An arginine with its charged tip on a long aliphatic stem stands out in this site on a HAD-IA family hydrolase from a Dehalococcoidia bacterium. Around it lies a mostly helical surface of mixed nonpolar and charged side chains, which the binder, a nanobody, is modelled to cover. All structures and effects described here are computed predictions, plausible but untested by experiment.

Target sequence: MIKAVIFDWFSTLAHYDPPREQLQAQVLRELGFNVTLTSLQRALVLADRDLYAEFAELSLEDQPPEERVKTFIRHQRGIMAKAGINADMVLAEKAIARLRELDAGRRFALYDDVIPTVRMLKERSLTTGLLTNIRRGIHEICQELGLGLYLDFVISPAEAGADKPDPAIFQFALERGEVEAGEAIYVGDQYLQDIVGAKKAGIKPILIDRFDVSPEFTDAPRILSLTEVITHLD

Starting nanobody: QVQLVESGGGLVQAGGSLRLSCAASGSIAGALFMGWYRQAPGKQRELVAAIYFFDDIKYADSVKGRFTLSRDNAKNTVYLQMNSLKPEDTAVYYCNVGGLTNYWGQGTQVTVSS

Predicted complex (target, then binder):
Amino acid sequence: MIKAVIFDWFSTLAHYDPPREQLQAQVLRELGFNVTLTSLQRALVLADRDLYAEFAELSLEDQPPEERVKTFIRHQRGIMAKAGINADMVLAEKAIARLRELDAGRRFALYDDVIPTVRMLKERSLTTGLLTNIRRGIHEICQELGLGLYLDFVISPAEAGADKPDPAIFQFALERGEVEAGEAIYVGDQYLQDIVGAKKAGIKPILIDRFDVSPEFTDAPRILSLTEVITHLD
Amino acid sequence: QVQLVESGGGLVQAGGSLRLSCAASGSIAGALFMGWYRQAPGKQRELVAAIYFFDDIKYADSVKGRFTLSRDNAKNTVYLQMNSLKPEDTAVYYCNVGGLTNYWGQGTQVTVSS
């Protein structure tokens, strides 16, 4: 039976405050484009997936920083394209540079369903954990957001010596949680890093698809909110 | 169109400190990459430190804890504070700023004597 639930961070437990779609909308409207928050939410999910698929086999952290910047300009162009804006790389650079100017002091915030879900899991005596590729400050951020009270462990690449989807980071998390792979569920929003990575470690994956952009996904259970995790514990 | 001028290099004893400056001829507020590279004789140029994409900072492993990268957008200047210098840090240090188009300085020599 399931004894542990392990969560991804970004787009699973947390988003930026202010939300990315709000800043995108502000910048794109300044540039003269009509966009909606709903279209940008979808565009961000789809563009993020394209980015992570491109770098599933080659770590983004292994790119030289100047090439990484060009990768993120292409990603911004992808967001604009998914929102119906035909932009070249120069226009995408202008947009992301403006986003950088506006994003001073950006902080994380938890989705509304997070605390209720993890509280309920703890009430059922389940082990709860966070497994993230974020390298800096994640322990402090969890404490600041009140999430630390509900997490039995927090694992980053700094502690594990590996990134998702490498099985080693998942195995490190199982050892920290003192559970076997078949006793754990992993909840994440990215196919390769989260779903495939968890499967390779023998952990039952769940895709969280908060904006319902992948209704056709069948490689694992799919949920639209964390409140649905309870239906997968048995 | 942006010109970069490095300064602050020189000769220093091992264990000493230097502060490199990179002054830009135009605004760097919108730059998505700002960094320092170095090249020792007979070696390939290597990244030392960079600020990129929403203020993410990367340091080469060989300089972590000893070097600090910073910027002053009002002065259009990028800084590299280098502490606890070693003879292995001897190199020409190059400033690089940009995004799609990268601008390079001409380099400043840092020599660390044992």
């Amino acid at each position: 039976m399931i004894k542990a639930v392990i969560f991804d961070w970004f787009s699973t437990l947390a988003h930026y405050d202010p939300p990315r779609e709000q800043l995108q909308a502000q910048v794109l409207r300044e540039l003269g484009f009509n966009v909606t928050l709903t279209s940008l939410q979808r565009a961000l999910v789809l563009a993020d997936r394209d980015l992570y698929a491109e770098f599933a086999e080659l770590s983004l952290e292994d790119q030289p920083p100047e090439e990484r910047v060009k990768t993120f300009i292409r990603h911004q162009r992808g967001i604009m394209a998914k929102a119906g804006i035909n932009a070249d790389m120069v226009l995408a650079e202008k947009a992301i540079a403006r986003l950088r100017e506006l994003d001073a002091g950006r902080r994380f915030a938890l989705y509304d369903d997070v605390i209720p879900t993890v509280r309920m899991l703890k009430e059922r005596s389940l082990t709860t954990g966070l497994l993230t590729n974020i390298r800096r400050g994640i322990h402090e951020i969890c404490q600041e957001l009140g999430l630390g009270l509900y997490l039995d462990f927090v694992i980053s690449p700094a502690e594990a010596g590996a990134d998702k989807p490498d099985p080693a980071i998942f195995q490190f998390a199982l050892e920290r949680g003192e559970v076997e792979a078949g006793e754990a569920i992993y909840v994440g929003d990215q196919y390769l890093q989260d779903i495939v990575g968890a499967k390779k470690a023998g952990i039952k994956p769940i895709l969280i698809d908060r904006f319902d952009v992948s209704p056709e996904f069948t490689d694992a259970p799919r949920i639209l909110s964390l409140t649905e995790v309870i239906t997968h514990l048995d | 169109q942006v010109q970069l001028v490095e300064s602050g290099g020189g000769l220093v004893q091992a264990g000493g400190s230097l502060r490199l400056s990179c002054a830009a001829s135009g605004s760097i507020a919108g730059a998505l990459f700002m960094g320092w590279y170095r090249q020792a004789p007979g070696k390939q140029r290597e990244l030392v430190a960079a600020i990129y994409f929403f203020d993410d900072i990367k340091y080469a492993d060989s300089v972590k804890g000893r070097f600090t990268l910073s910027r002053d957008n009002a002065k259009n200047t990028v800084y590299l504070q280098m502490n606890s210098l070693k003879p292995e840090d001897t190199a020409v240090y190059y400033c690089n700023v940009g995004g799609l188009t990268n601008y390079w300085g001409q380099g400043t020599q840092v020599t660390v004597s044992s």

Numbering is sequential along each chain and follows no antibody scheme. The arginine is target Arg100, initially met by the nanobody's CDR1 and CDR2 loops. Each mutant is made from, and compared with, the baseline, meaning the best design so far.

## G99R

Gly99 in the binder's CDR3 only grazes target Val69, Ile73 and Glu93. Replacing it with arginine is predicted to weaken binding greatly. The model finds no reliable placement for this mutant, possibly because the space cannot accommodate a long, charged side chain.

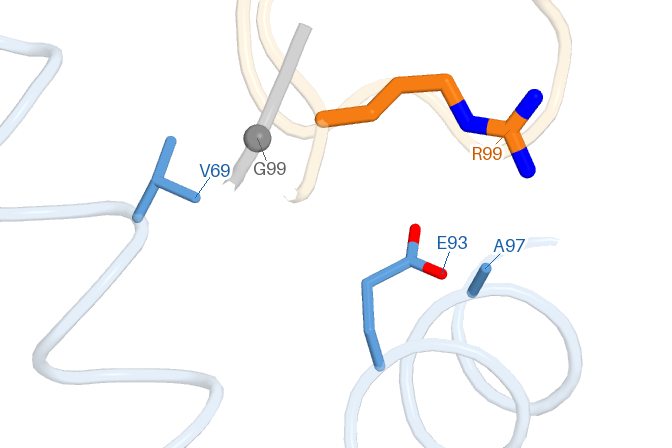
G99R, with the old residue in gray, the new one in orange, and target Val69, Glu93 and Ala97 in blue. In every panel, a dashed line is a polar contact in that particular model; the text goes by what most predictions agree on, which may be fewer bonds.

## Y52L

Tyr52 in CDR2 rests against target Pro65 and Arg68 and hydrogen-bonds to the latter. With leucine here, predicted binding is about the same, and the baseline stays. Leucine keeps both packing partners, and its backbone bonds to target Arg100. Gains elsewhere, including a salt bridge from binder Asp56 to target Arg68, may offset the lost hydrogen bond.

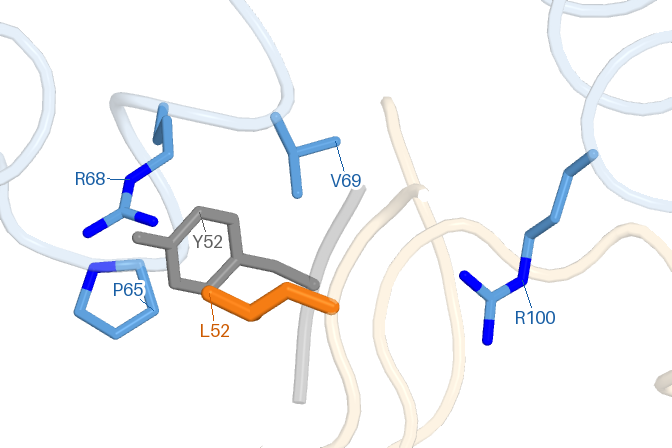
Y52L beside target Pro65, Arg68, Val69 and Arg100.

## G99S

Serine replaces binder Gly99, which lightly brushes target Val69, Ile73 and Glu93. No appreciable change in binding is predicted, so glycine remains. Serine hydrogen-bonds to Glu93, but binder Ala31 loses its backbone bond to target Arg100, and binder Leu32 loses target Ile96. The gains and losses appear to cancel.

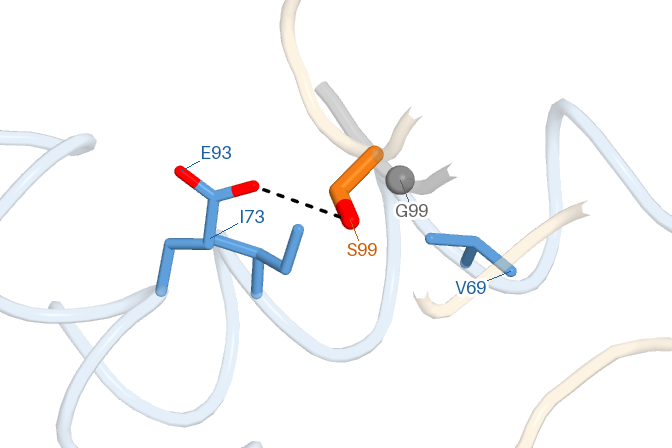
G99S with target Val69, Ile73 and Glu93.

## F54Y

Phe54 in CDR2 lies against target Arg100 and Asp103. Adding a hydroxyl to make tyrosine leaves predicted binding essentially unchanged and is not carried forward. The ring now meets target Arg106 instead, apparently an even exchange.

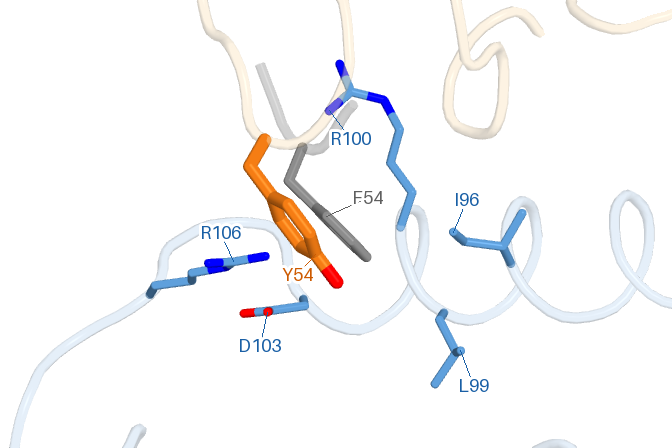
F54Y among target Ile96, Leu99, Arg100, Asp103 and Arg106.

## F53N

Phe53 in CDR2, which contacts target Phe72, becomes asparagine. The substitution is predicted to strengthen binding, and this mutant becomes the baseline. Asn53 retains Phe72, adds target Val69 and forms a backbone hydrogen bond to target Arg100. The compact amide probably lets the loop settle more closely than the bulky ring does.

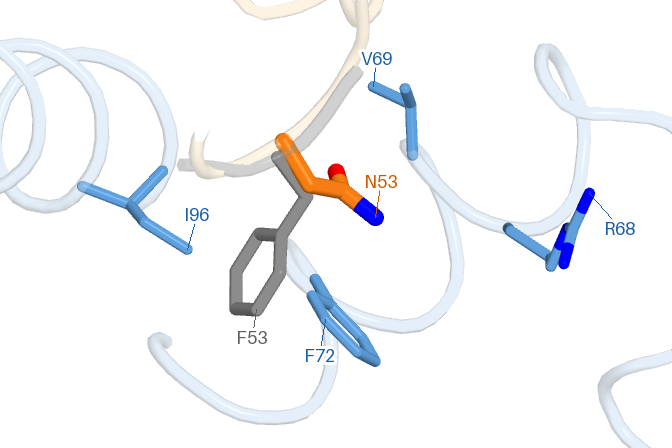
F53N near target Arg68, Val69, Phe72 and Ile96.

## F54M

In this baseline, binder Phe54 touches target Ile96, Arg100 and Asp103. Methionine in its place is predicted to weaken binding. It makes only glancing contact with Arg100, suggesting that a flexible hydrophobic chain cannot replace the broad face of a ring.

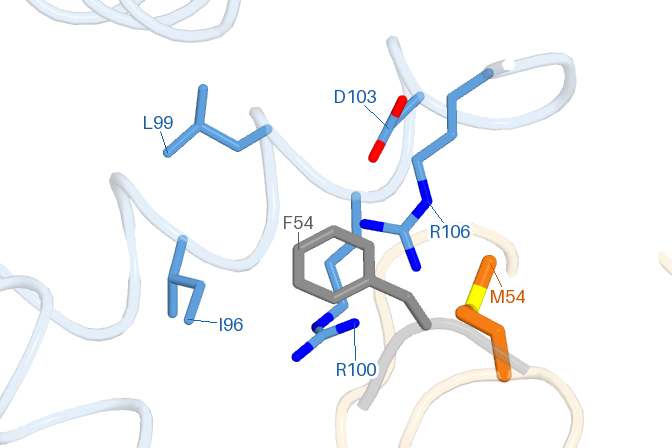
F54M with target Ile96, Leu99, Arg100, Asp103 and Arg106.

## F33K

Phe33 in CDR1 covers target Pro65, Glu66 and Val69. A change to lysine is predicted to weaken binding. Lys33 finds no lasting partner, and the nanobody shifts. New salt bridges join binder Asp56 and Lys58 to target Arg68 and Glu66, respectively, but seemingly fail to repay the lost nonpolar packing.

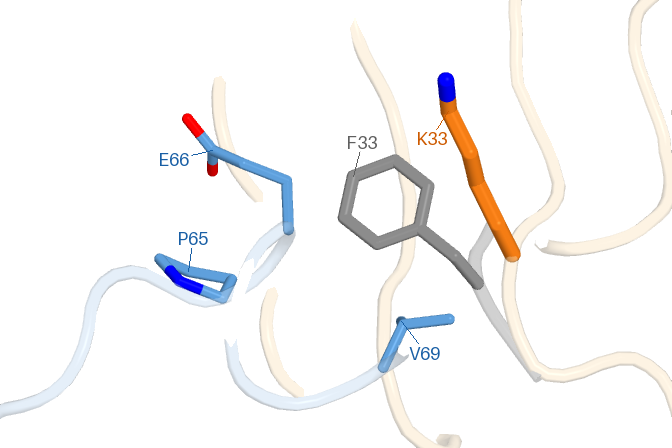
F33K beside target Pro65, Glu66 and Val69.

## F54W

Tryptophan replaces binder Phe54 at its contact with target Ile96, Arg100 and Asp103. Predicted binding holds roughly level, and phenylalanine stays. The indole keeps Ile96 and Arg100, consistent with a position that accepts aromatic rings of different sizes.

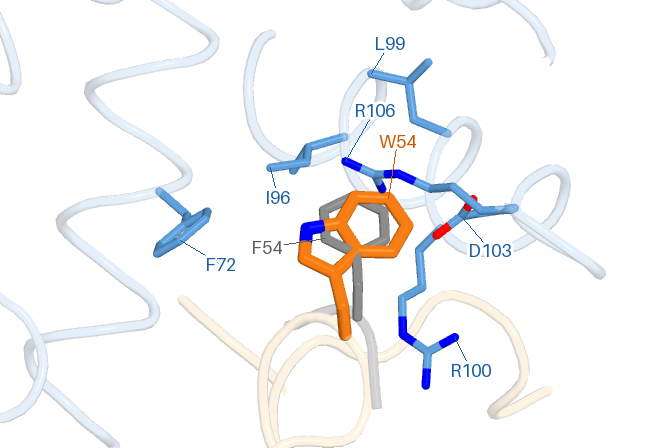
F54W among target Phe72, Ile96, Leu99, Arg100, Asp103 and Arg106.

## M34V

Met34 in CDR1 scarcely reaches target Arg100. Valine here is predicted to strengthen binding, and M34V joins F53N in the baseline. Val34 has no persistent target contact, and binder Leu32 no longer lies against Arg100, so the contacts do not explain the gain. The shorter, branched side chain might act indirectly, by changing how the loop is supported.

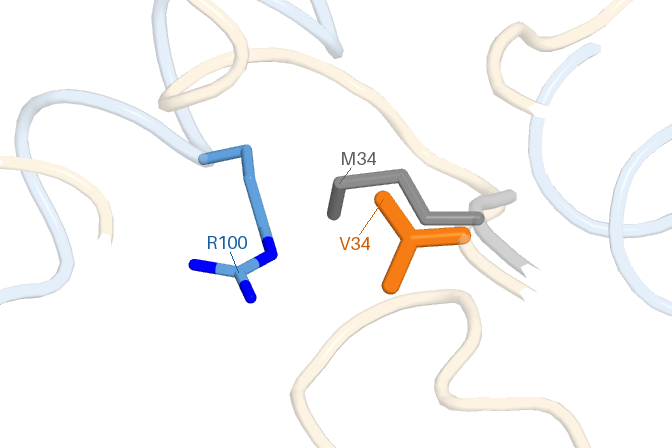
M34V with target Arg100.

## Y52Q

Glutamine replaces binder Tyr52, which touches target Pro65 and both contacts and hydrogen-bonds to Arg68. This is predicted to weaken binding sharply. Gln52 preserves the Arg68 interactions but loses Pro65. Binder Phe33, Tyr37 and Leu47 also lose their respective contacts with target Val69, Glu66 and Pro65. Nonpolar bulk against the proline probably helps seat this whole side of the interface.

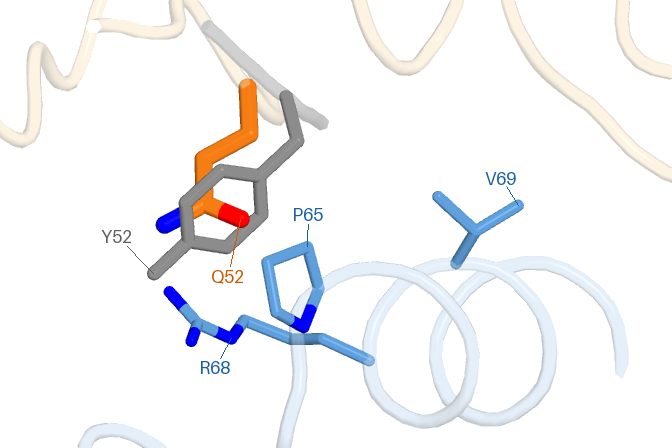
Y52Q near target Pro65, Arg68 and Val69.

## N53K

Binder Asn53 now hydrogen-bonds to the backbone of target Arg68, besides touching Val69 and Phe72 and bonding through its own backbone to Arg100. Lysine is predicted to weaken binding by a large margin. Only the Phe72 contact survives, and neighboring binder Phe54 loses target Ile96. Lysine is probably too long to reproduce the amide's fit.

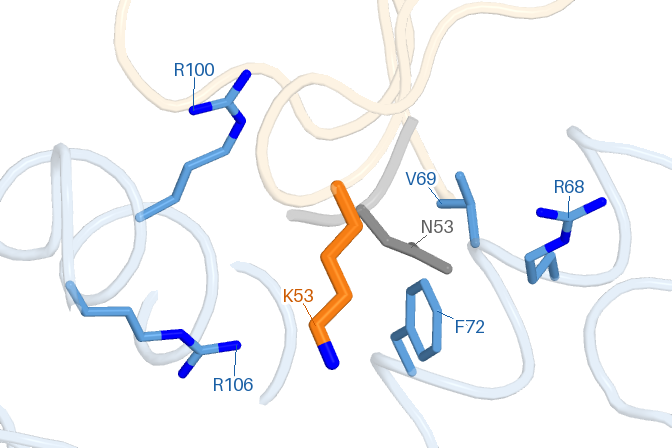
N53K among target Arg68, Val69, Phe72, Arg100 and Arg106.

## F33Y

Binder Phe33, here resting on target Pro65 and Val69, becomes tyrosine. The added hydroxyl is predicted to weaken binding. Although the ring keeps both partners, binder Asn53 loses Val69 and its bond to the target Arg68 backbone. Accommodating the hydroxyl may therefore disturb the adjacent loop.

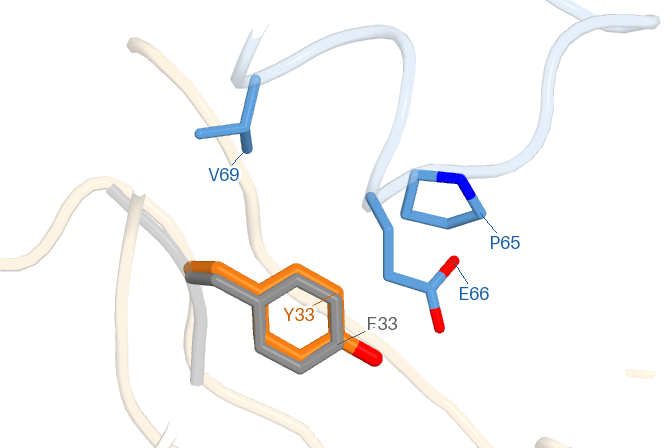
F33Y with target Pro65, Glu66 and Val69.

## Y52L on F53N+M34V

Leucine again replaces binder Tyr52, which still contacts target Pro65 and hydrogen-bonds to Arg68. On this baseline, the substitution is predicted to weaken binding. Leu52 makes the same contacts as before, but binder Asn53 gains a hydrogen bond to target Arg100 while losing Val69 and the Arg68 backbone. Binder Phe54 also loses target Ile96. A once neutral substitution likely becomes costly because there is now an Asn53 arrangement to disrupt.

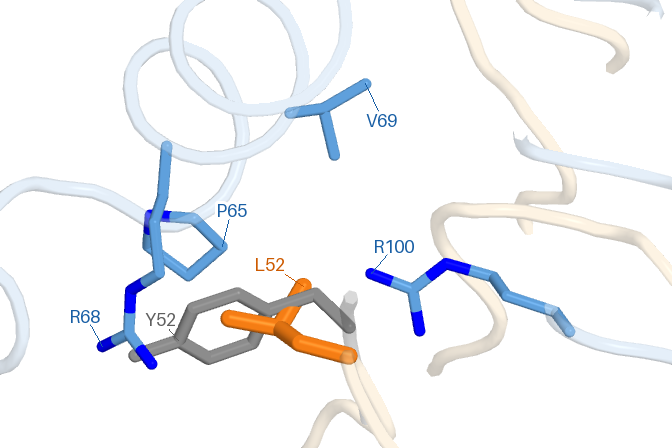
Y52L near target Pro65, Arg68, Val69 and Arg100.

## L32R

Leu32 in CDR1 sits among target Val69, Ile73 and Ile96. Putting arginine there is predicted to weaken binding severely. No dependable bound arrangement emerges, plausibly because these hydrocarbon side chains offer nothing to compensate a buried charge.

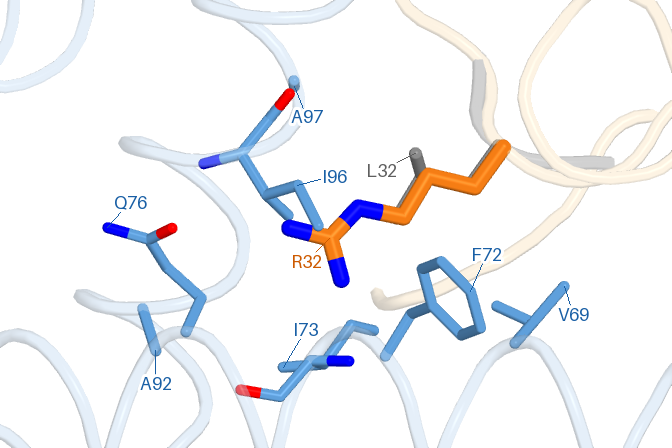
L32R overlaid on the baseline pose, with target Val69, Phe72, Ile73, Gln76, Ala92, Ile96 and Ala97.

## N53S

Serine shortens binder Asn53, which links target Arg68, Val69, Phe72 and Arg100. Binding is predicted to weaken greatly. Ser53 keeps Phe72 and the backbone bond to Arg100 but loses Val69 and the Arg68 backbone, while binder Tyr37 and Phe54 lose target Glu66 and Ile96, respectively. Being small and polar is apparently insufficient without asparagine's reach.

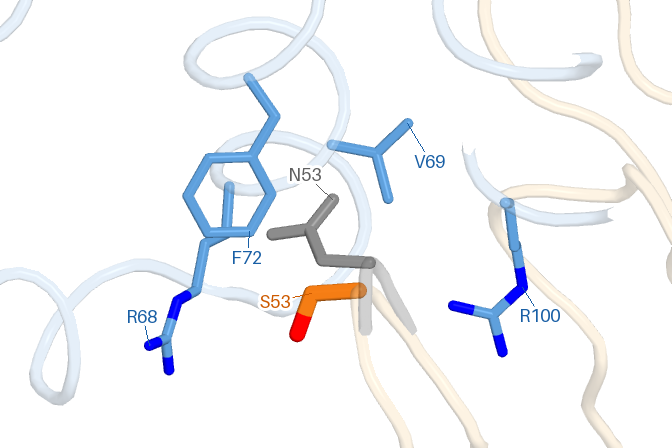
N53S beside target Arg68, Val69, Phe72 and Arg100.

## D55F

Asp55 in CDR2 forms a salt bridge with target Arg100. Exchanging it for phenylalanine is predicted to weaken binding. The ring meets target Ala104 instead. Binder Phe54 gains a backbone bond to Arg100 but loses target Ile96, and binder Asn53 loses its bond to target Arg68. A small nonpolar contact seems a poor trade for the charge pair.

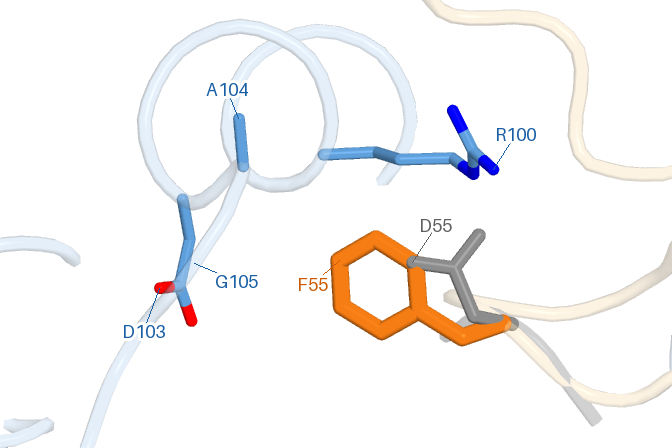
D55F with target Arg100, Asp103, Ala104 and Gly105.

## What the site favors

The best design overall is F53N+M34V. Together these substitutions are predicted to strengthen binding greatly over the start, although confidence in the modelled interface is only moderate.

Final nanobody: QVQLVESGGGLVQAGGSLRLSCAASGSIAGALFVGWYRQAPGKQRELVAAIYNFDDIKYADSVKGRFTLSRDNAKNTVYLQMNSLKPEDTAVYYCNVGGLTNYWGQGTQVTVSS

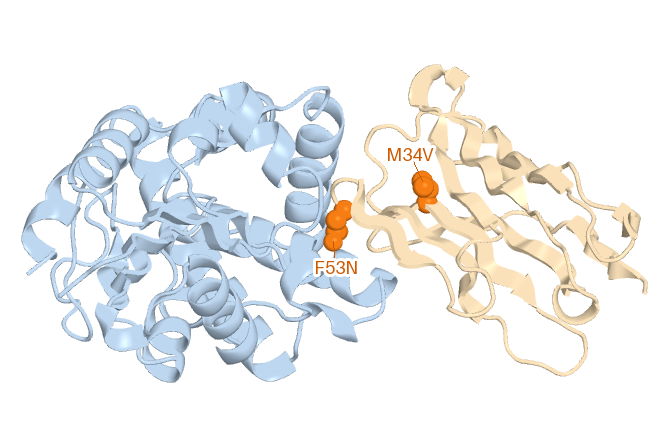
The final complex, with the target in pale blue, the binder in pale orange, and the F53N+M34V side chains as orange spheres.

The predictions favor a binder with a nonpolar core of contacts: aliphatic Leu32 against target Val69, Ile73 and Ile96, and the plain ring of Phe33 over Pro65 and Val69. In CDR2, they favor Tyr52 spanning target Pro65 and Arg68, Asn53 reaching the Arg68 backbone, an aromatic ring at 54, and acidic Asp55 paired with target Arg100. Valine is preferred to methionine at binder position 34, despite making no steady contact. Binder Tyr37 bonds to target Glu66, and binder Leu100 lies against target Ile73, Met89 and Glu93, though neither position is tested by substitution.

In the binder, the predictions disfavor long, positively charged side chains at 32, 33, 53 and 99, a hydroxyl on the ring at 33, removal of the ring at 52 or 54, serine at 53, and phenylalanine in place of the acid at 55. They favor keeping the contacts around Asn53 intact, since a substitution can preserve its own packing and still cost its neighbors theirs.